The target was a DUF3224 domain-containing protein. Its binding site lay across several beta strands and the adjoining loops, a surface that mixed aromatic and charged side chains.

Target sequence: MTEIANSAWETFSWEESHYLEPVDGPPLIRADVKRVFHGDVEGTGEAVLLCCRPDEKSAGYVSTEHIVATLAGRSGTFVVQHGASMGDDRPQTLGFVVPNSGTGGLTGLTGTCAFGHDEEGKAYFRLEYQLP

The binder was a 120-residue nanobody, starting from this sequence: EVQLVESGGGVVQPGRSLRLSCAASGFTVSRKFMHWVRQAPGKGLEWIGWITPGGSTDYNPSLKSLVTISRDDSTNTLYLQMNSLRAEDTAIYYCARSDSFFRLKYFDYWGKGTLVTVSS

Co-folded model of the target and the binder:
């Protein structure tokens, strides 16, 4: 049975550097990121993001994020991979729980996810999941 | 209640420097992406730059040599240092907050702005 978890998040650490400076085109960026989550997922995350910001209106990223949390009354950890792009008429997103990454009370967690912002700019994390 | 209050604007002669302040309350400035943006008369918003929760800065390439963004965590205040001011730097300057690495999107709070007029 698929469940839905909705959470807010904030990033309290974002350390970035350029890992490639092409002769032509925008630099490629690594960010080391730490987050807190509140809501249906309650906990913290640590991630590495690989980002590209060609201009003020265009950007994209992919991420691998380790989350330590309580979800549905169970405590444990899990890994998500997620990403998004912006700057054309058709933004793209992806997000999923890495298979078999769950630990503790979250062993067997599967699902898809999205990180985003609502029209007011508030950060949300939506997880559509199954727990055995 | 989240508030952002810019100050330090005014009339300044070309070639001078000016430091703007943004006093933040209701949140910790070091835990958010903090931005400076400006709007010249009859123009759209122009992103100046940001400082991240980890202290990394990035700037609009056209302004990078002229501006510096910093913050003082002990006073919860964001700063914009502007050097070698020109008439085209006349604008209302805003500080803004986000939780996103997207530059001109998803600001959840804005200040009211402070006017800088560069005039002889």
């Amino acid at each position: 049975m698929t469940e839905i978890a909705n959470s807010a998040w904030e990033t309290f650490s974002w350390e970035e550097s350029h890992y490639l400076e092409p002769v032509d085109g925008p630099p490629l960026i690594r960010a080391d990121v730490k987050r807190v989550f509140h809501g249906d997922v309650e906990g913290t995350g640590e991630a590495v993001l690989l980002c590209c910001r060609p201009d003020e209106k265009s950007a994209g990223y992919v991420s691998t994020e380790h989350i330590v949390a309580t979800l549905a009354g169970r405590s444990g950890t899990f890994v998500v991979q997620h990403g998004a792009s912006m700057g054309d008429d058709r933004p793209q997103t992806l997000g999923f729980v890495v298979p078999n990454s769950g630990t503790g009370g979250l062993t067997g967690l599967t699902g898809t996810c999205a990180f985003g912002h609502d029209e007011e700019g508030k950060a949300y994390f939506r997880l559509e999941y199954q727990l055995p | 209640e989240v508030q952002l209050v810019e100050s330090g604007g005014g009339v300044v002669q070309p070639g001078r420097s000016l430091r703007l302040s943004c006093a933040a309350s209701g949140f910790t400035v070091s835990r958010k992406f903090m931005h400076w943006v400006r709007q010249a008369p009859g123009k759209g918003l122009e992103w100046i730059g940001w400082i991240t929760p980890g202290g990394s800065t990035d700037y609009n390439p056209s302004l990078k040599s002229l501006v510096t963004i910093s913050r003082d965590d002990s006073t919860n205040t964001l700063y914009l240092q502007m050097n070698s001011l020109r008439a085209e730097d006349t604008a209302i300057y805003y500080c803004a907050r986000s939780d996103s690495f997207f530059r001109l999107k998803y600001f959840d709070y804005w200040g009211k702005g402070t006017l800088v007029t560069v005039s002889s």

All structures and outcomes here were computed rather than measured, and real binding may differ. Residues are numbered sequentially along each chain, not by an antibody scheme.

At the start, the nanobody's first two binding loops, CDR1 and CDR2, lay along the target strand from Glu10 to Glu16. CDR3 reached across target Trp14, Tyr61, Met86 and His117. Each variant was made from the best design so far, called the parent sequence.

When the binder took on p.Gly55Ser/p.Ser56Lys, its predicted engagement with the target was preserved. In CDR2, Lys56 kept serine's hydrogen bond to the target's Glu16 backbone and added packing there, while position 55 made no lasting contact either way. Binder Asp58 lost its salt bridge to target Arg53, perhaps offsetting the gain. Neither edit was kept.

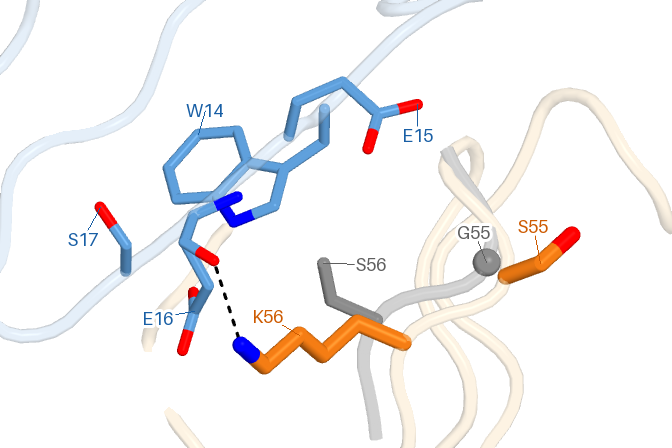
The edits p.Gly55Ser/p.Ser56Lys, with old side chains in gray, new ones in orange, and target Trp14 to Ser17 in blue. Throughout, dashed lines are the polar contacts of just the one model drawn; the text counts only contacts that most of the models share.

The variant p.Thr52Ile/p.Asp99Gln was classed as affinity-enhancing in the prediction and became the parent sequence. In CDR2, Ile52 gave up threonine's hydrogen bond and packing with target Trp14 and leaned on target Glu16. In CDR3, Asp99 had only rested against target Glu10, whereas the longer Gln99 also hydrogen-bonded to the target backbone at Trp9 and Thr11. Either edit could have driven the gain.

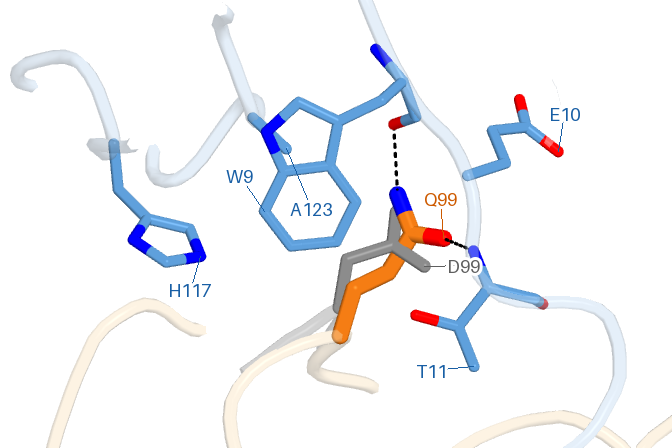
The edit p.Asp99Gln beside target Trp9, Glu10 and Thr11.

Next came p.Gln99Asp/p.Phe102Tyr, a predicted improvement on the parent sequence, and both edits were carried forward. The restored Asp99 now hydrogen-bonded to target Thr11 and, through its own backbone, to target His117. Binder Tyr102 lay against target Ala59 and Met86 just as phenylalanine had, so the contacts revealed no specific job for its hydroxyl.

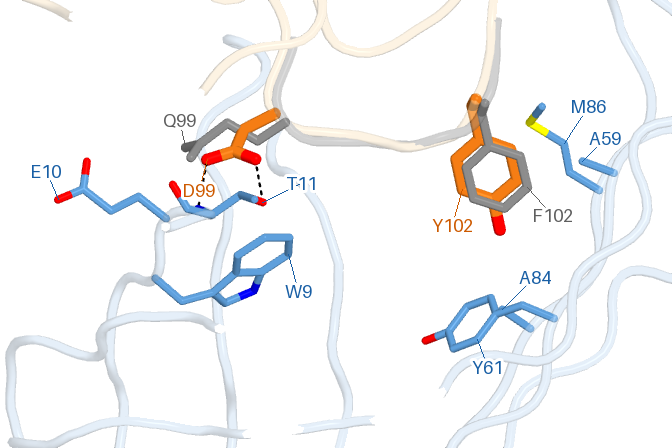
The edits p.Gln99Asp/p.Phe102Tyr with target Glu10, Thr11, Ala59 and Met86.

Relative to the parent sequence, p.Ser100Gly/p.Tyr102Phe made the modelled interaction weaker and was discarded. Without a side chain, binder Gly100 only grazed target His117, and binder Asp99 lost its bond to that histidine. Phe102 still met target Ala59 and Met86. The cost may have come from a looser CDR3, the missing tyrosine hydroxyl, or both.

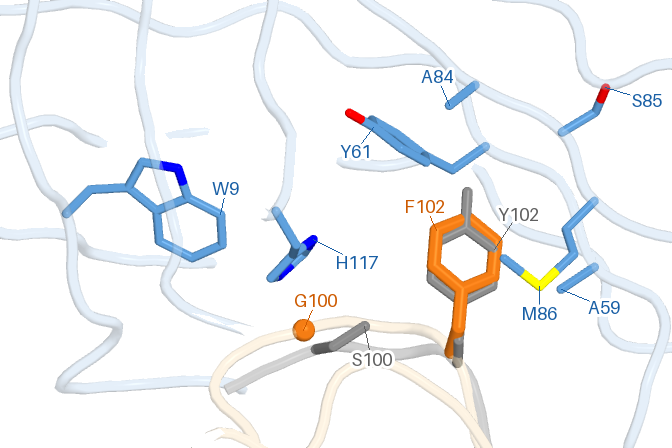
The edits p.Ser100Gly/p.Tyr102Phe near target Ala59, Met86 and His117.

With p.Asp99Gln/p.Tyr102Met, binding was expected to be poorer, so the parent sequence stood. Gln99 again bonded to the target's Trp9 and Thr11 backbone. Met102 kept the contacts with target Ala59 and Met86 and added Ser58, but binder Phe101 and Arg103 each lost a contact with target Arg53. A flexible chain may have supported its neighbors less well than a ring.

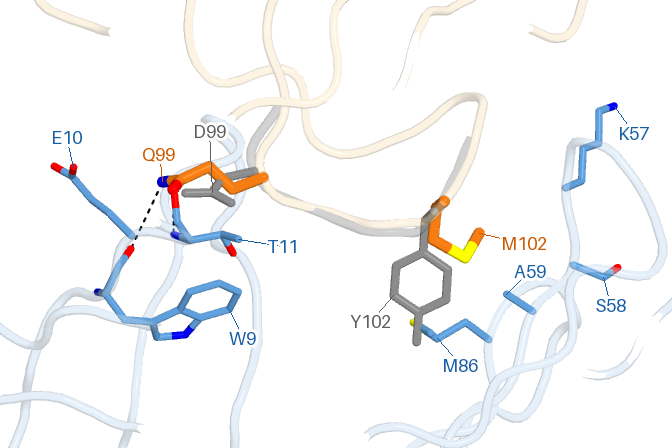
The edits p.Asp99Gln/p.Tyr102Met with target Trp9, Thr11, Ser58, Ala59 and Met86.

Once the binder took on p.Arg31Phe/p.Ile52Asn, its predicted engagement was severely impaired, and the pair was dropped. In CDR1, Phe31 sat against target Phe12 as arginine had, while Asn52 touched target Trp14 in place of Glu16. Farther off, binder Asp99 lost contacts with target Glu10 and Thr11, suggesting a disturbed fit along that strand.

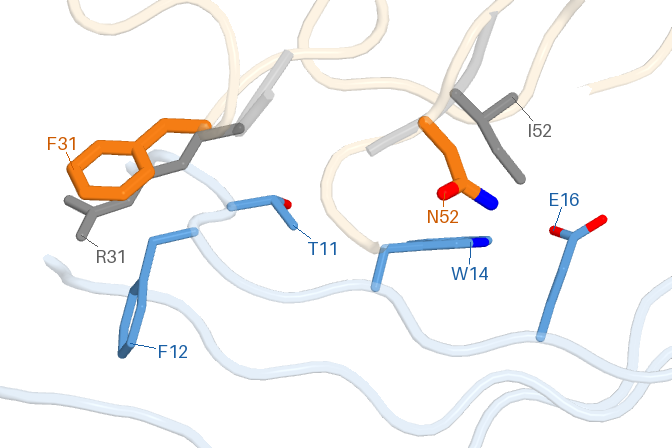
The edits p.Arg31Phe/p.Ile52Asn along target Phe12, Trp14 and Glu16.

The prediction classed p.Asp99Tyr/p.Asp108Asn as strongly affinity-reducing, and it went no further. The bulky Tyr99 gave up aspartate's hydrogen bonds and lay against target Gly121 and Lys122. Binder Asp108 had occupied that patch, but Asn108 made no lasting contact. Binder Ser100 also came away from target His117, so CDR3 seemed to have shifted.

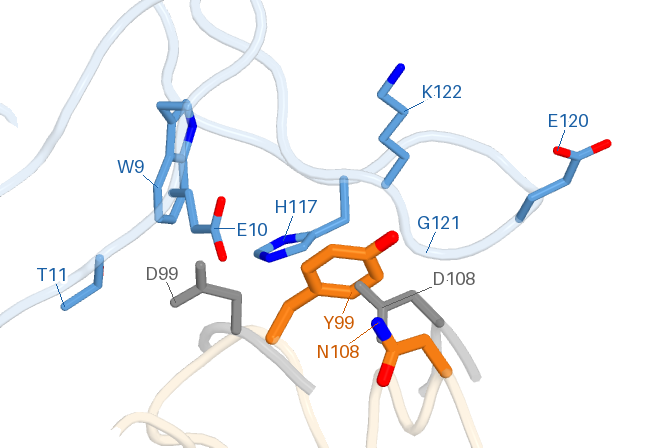
The edits p.Asp99Tyr/p.Asp108Asn with target Thr11, His117, Gly121 and Lys122.

For p.Pro53Trp/p.Leu104His, the computed result was about level with the parent sequence, which stayed in place. Trp53 spread over target Thr11 to Trp14, where proline had met only Trp14. His104 turned leucine's glancing contact with target Glu56 and Lys57 into packing and a hydrogen bond. Losses elsewhere, including the backbone bond between binder Gly54 and target Trp14, may have cancelled these gains.

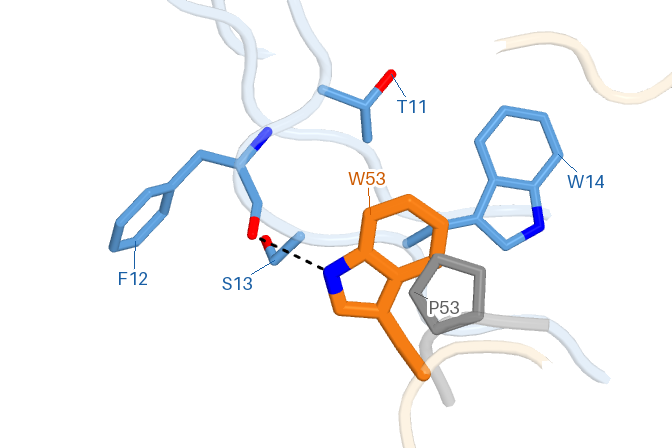
The edit p.Pro53Trp beside target Thr11, Phe12, Ser13 and Trp14.

Compared with the parent sequence, p.Phe107Pro/p.Asp108Gly made the predicted interaction much weaker and was rejected. Pro107 lost phenylalanine's faint contact with target Glu120 and Gly121, and Gly108 no longer packed against target Gly121 and Lys122. Binder Asp99 also lost its bonds to target Thr11. Proline restricts a backbone and glycine frees it, so the pair may have reshaped the base of CDR3.

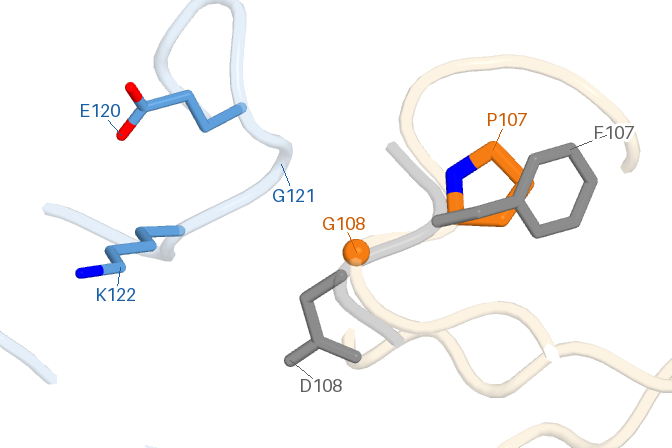
The edits p.Phe107Pro/p.Asp108Gly near target Glu120, Gly121 and Lys122.

With p.Lys32Glu/p.Phe107Tyr, binding was expected to be far poorer, and neither edit was retained. Binder Lys32 had formed a salt bridge with target Glu10, whereas Glu32 found no stable partner. Tyr107 stayed at the fringe of the interface, like phenylalanine. Repulsion between the two glutamates was the likelier cause, though the charge reversal was not tested alone.

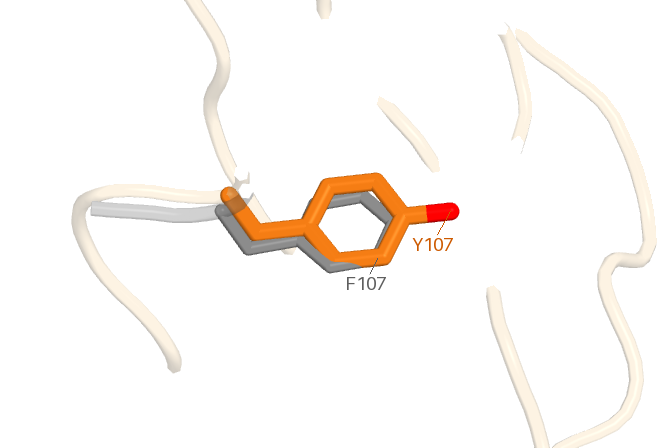
The edit p.Phe107Tyr, with no target residue near enough to be drawn.

When the binder took on p.Tyr102Leu/p.Lys105Arg, its computed engagement was greatly impaired, leaving the parent sequence unchanged. The smaller Leu102 still met target Met86 but no longer reached Ala59. Arg105 lost lysine's packing against target Met86 and only brushed Lys57 and Gly87. Together, the edits probably left this hydrophobic patch less well covered.

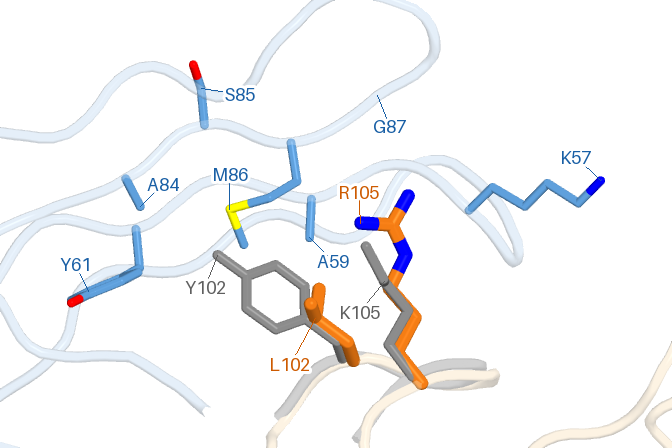
The edits p.Tyr102Leu/p.Lys105Arg with target Lys57, Ala59, Met86 and Gly87.

The variant p.Ser100Gly/p.Arg103Leu was predicted to be sharply affinity-reducing and was set aside. Ser100 had rested on target His117, while Arg103 had lain against target Arg53 and Glu56 and bonded to the target's Asp55 backbone. Leucine's side chain cannot form hydrogen bonds, but the variant could not be placed reliably, so its contacts were unknown.

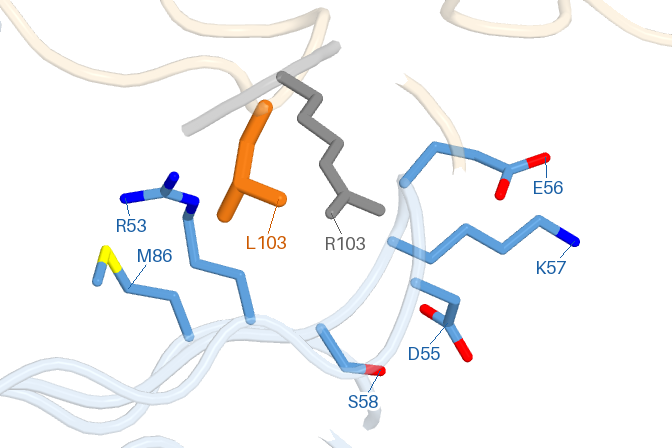
The edit p.Arg103Leu near target Arg53, Asp55 and Glu56.

For p.Arg103Glu/p.Tyr106Met, the modelled result was a large step back from the parent sequence, which was retained. Glu103 may have been repelled by target Asp55 and Glu56, and Met106 removed the ring that had lain against target His117. The binder's placement was again too uncertain for contacts to explain the loss.

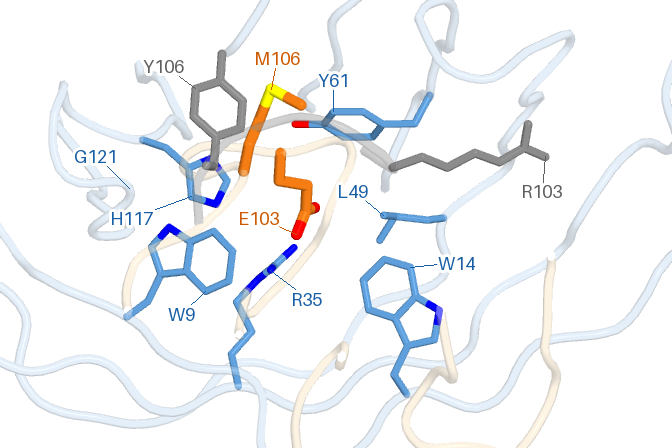
The edits p.Arg103Glu/p.Tyr106Met laid onto the parent sequence's pose, with target Trp14, Tyr61 and His117.

Relative to the parent sequence, p.Arg31Asn/p.Ile52Thr made the computed interaction far weaker and was dropped. The short Asn31 only skimmed target Phe12, while Thr52 traded target Glu16 for its original contacts with Trp14. Binder Asp99 lost contacts with target Glu10 and Thr11, as it had when positions 31 and 52 last changed together.

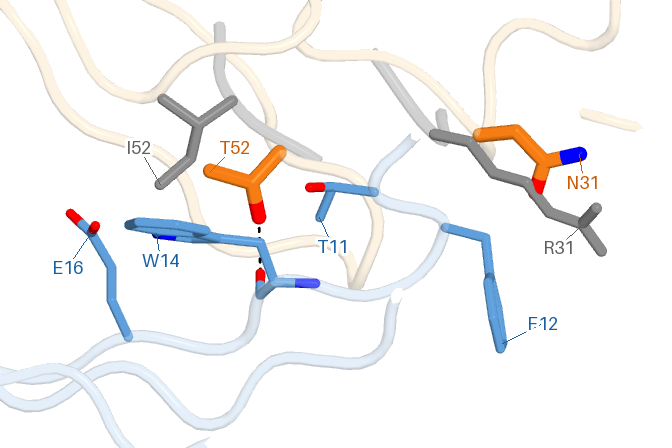
The edits p.Arg31Asn/p.Ile52Thr along target Thr11, Phe12, Trp14 and Glu16.

With p.Asp99Gln/p.Leu104Gly, binding was expected to be better, and this became the parent sequence. Gln99 kept hydrogen bonding to target Thr11 and extended its packing to target Trp9 and Ala123. Gly104 shed leucine's marginal contacts, while binder Arg31, Lys32 and Ser100 gained hydrogen bonds. Gln99 had appeared in both better and worse variants, so its value may have depended on its surroundings, here a more pliable loop.

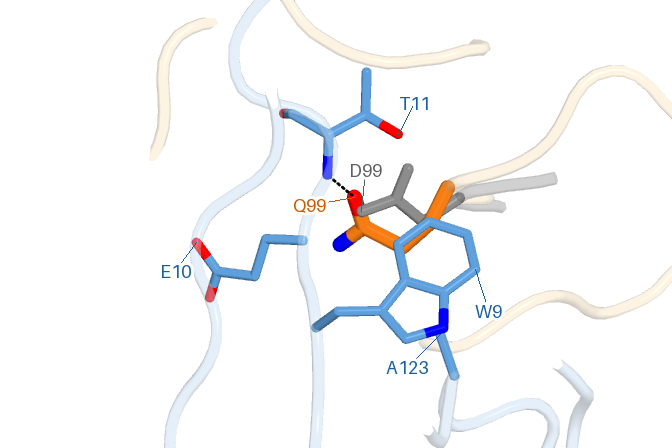
The edit p.Asp99Gln with target Trp9, Glu10, Thr11 and Ala123.

Once the binder took on p.Phe33Tyr/p.Phe107Gln, its predicted engagement fell steeply, and neither edit was kept. Tyr33 still lay against target Trp14 and added hydrogen bonds to Trp14 and Glu16, while position 107 stayed peripheral. Binder Arg31 and Gln99 lost some contacts, but others formed, leaving the size of the drop unexplained.

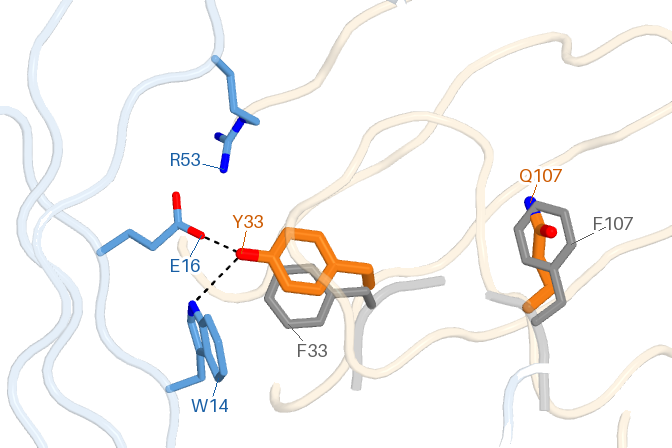
The edits p.Phe33Tyr/p.Phe107Gln with target Trp14, Glu16 and Arg53.

The prediction classed p.Gln99Met/p.Asp108Lys as strongly affinity-reducing, and it was discarded. Methionine lacked the amide with which Gln99 had bonded to target Thr11, and Lys108 put a positive charge where aspartate had met target Lys122. Either could have hurt, but no dependable arrangement of the complex emerged.

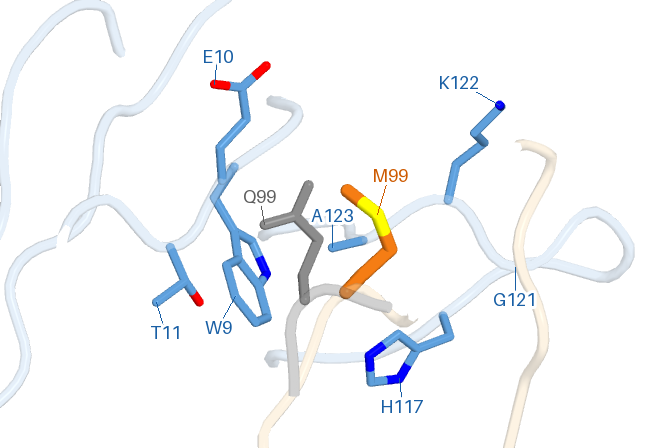
The edit p.Gln99Met laid onto the parent sequence's pose, near target Trp9, Thr11 and Ala123.

The variant p.Ile52Asn/p.Gln99Asp was a computed regression from the parent sequence and was not adopted. Asn52 replaced packing against target Glu16 with a hydrogen bond, and Asp99 resumed its earlier contacts with target Thr11 and His117 but did not reach Trp9 or Ala123. Binder Arg31, Lys32 and Ser100 lost their recently gained hydrogen bonds, which may have outweighed the new contacts.

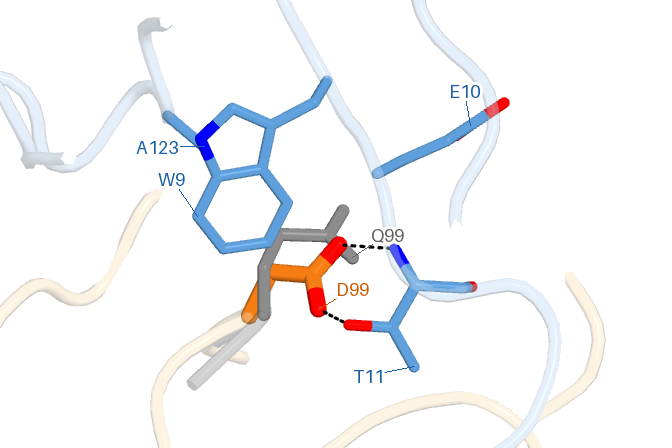
The edit p.Gln99Asp beside target Trp9, Glu10, Thr11 and Ala123.

The best design overall carried p.Thr52Ile/p.Asp99Gln/p.Phe102Tyr/p.Leu104Gly. It was predicted to bind far better than the start, with a confidently modelled interface.

Final sequence: EVQLVESGGGVVQPGRSLRLSCAASGFTVSRKFMHWVRQAPGKGLEWIGWIIPGGSTDYNPSLKSLVTISRDDSTNTLYLQMNSLRAEDTAIYYCARSQSFYRGKYFDYWGKGTLVTVSS

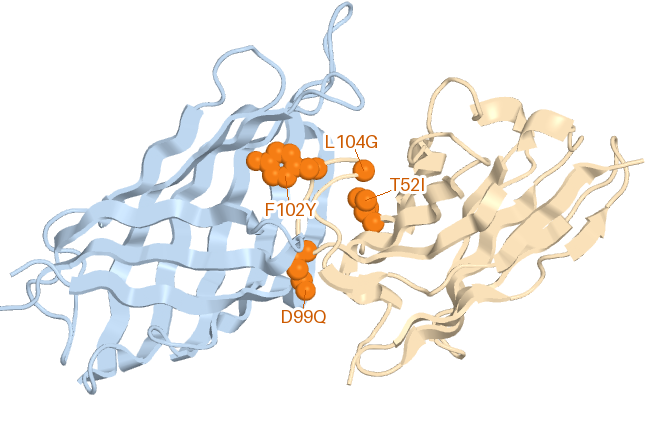
The final complex, with the target in pale blue, the binder in pale orange, and side chains that differ from the start as orange spheres.

The predictions favored a binder with an aromatic core: Phe33 and Phe101 against target Trp14, Phe101 also against target Tyr61, Tyr102 over target Ala59 and Met86, and Tyr106 on target His117. They also favored a polar side chain at position 99, glutamine or aspartate depending on context, bonding to target Thr11. Along the same strand, the best design kept Arg31 on target Phe12, a positive Lys32 near target Glu10, and a nonpolar Ile52 against target Glu16. Elsewhere in CDR3, a small polar Ser100 met target His117, Arg103 held the target's acidic loop, Lys105 covered target Met86, and Asp108 met target Lys122. Position 104 needed no side chain.

The predictions disfavored variants with charge reversals at binder positions 32, 103 or 108, tyrosine or methionine at 99, glycine at 100, or no ring at 102, although paired edits left each one's share uncertain. Extra contacts alone, as with Trp53 or Tyr33, did not ensure better predicted binding.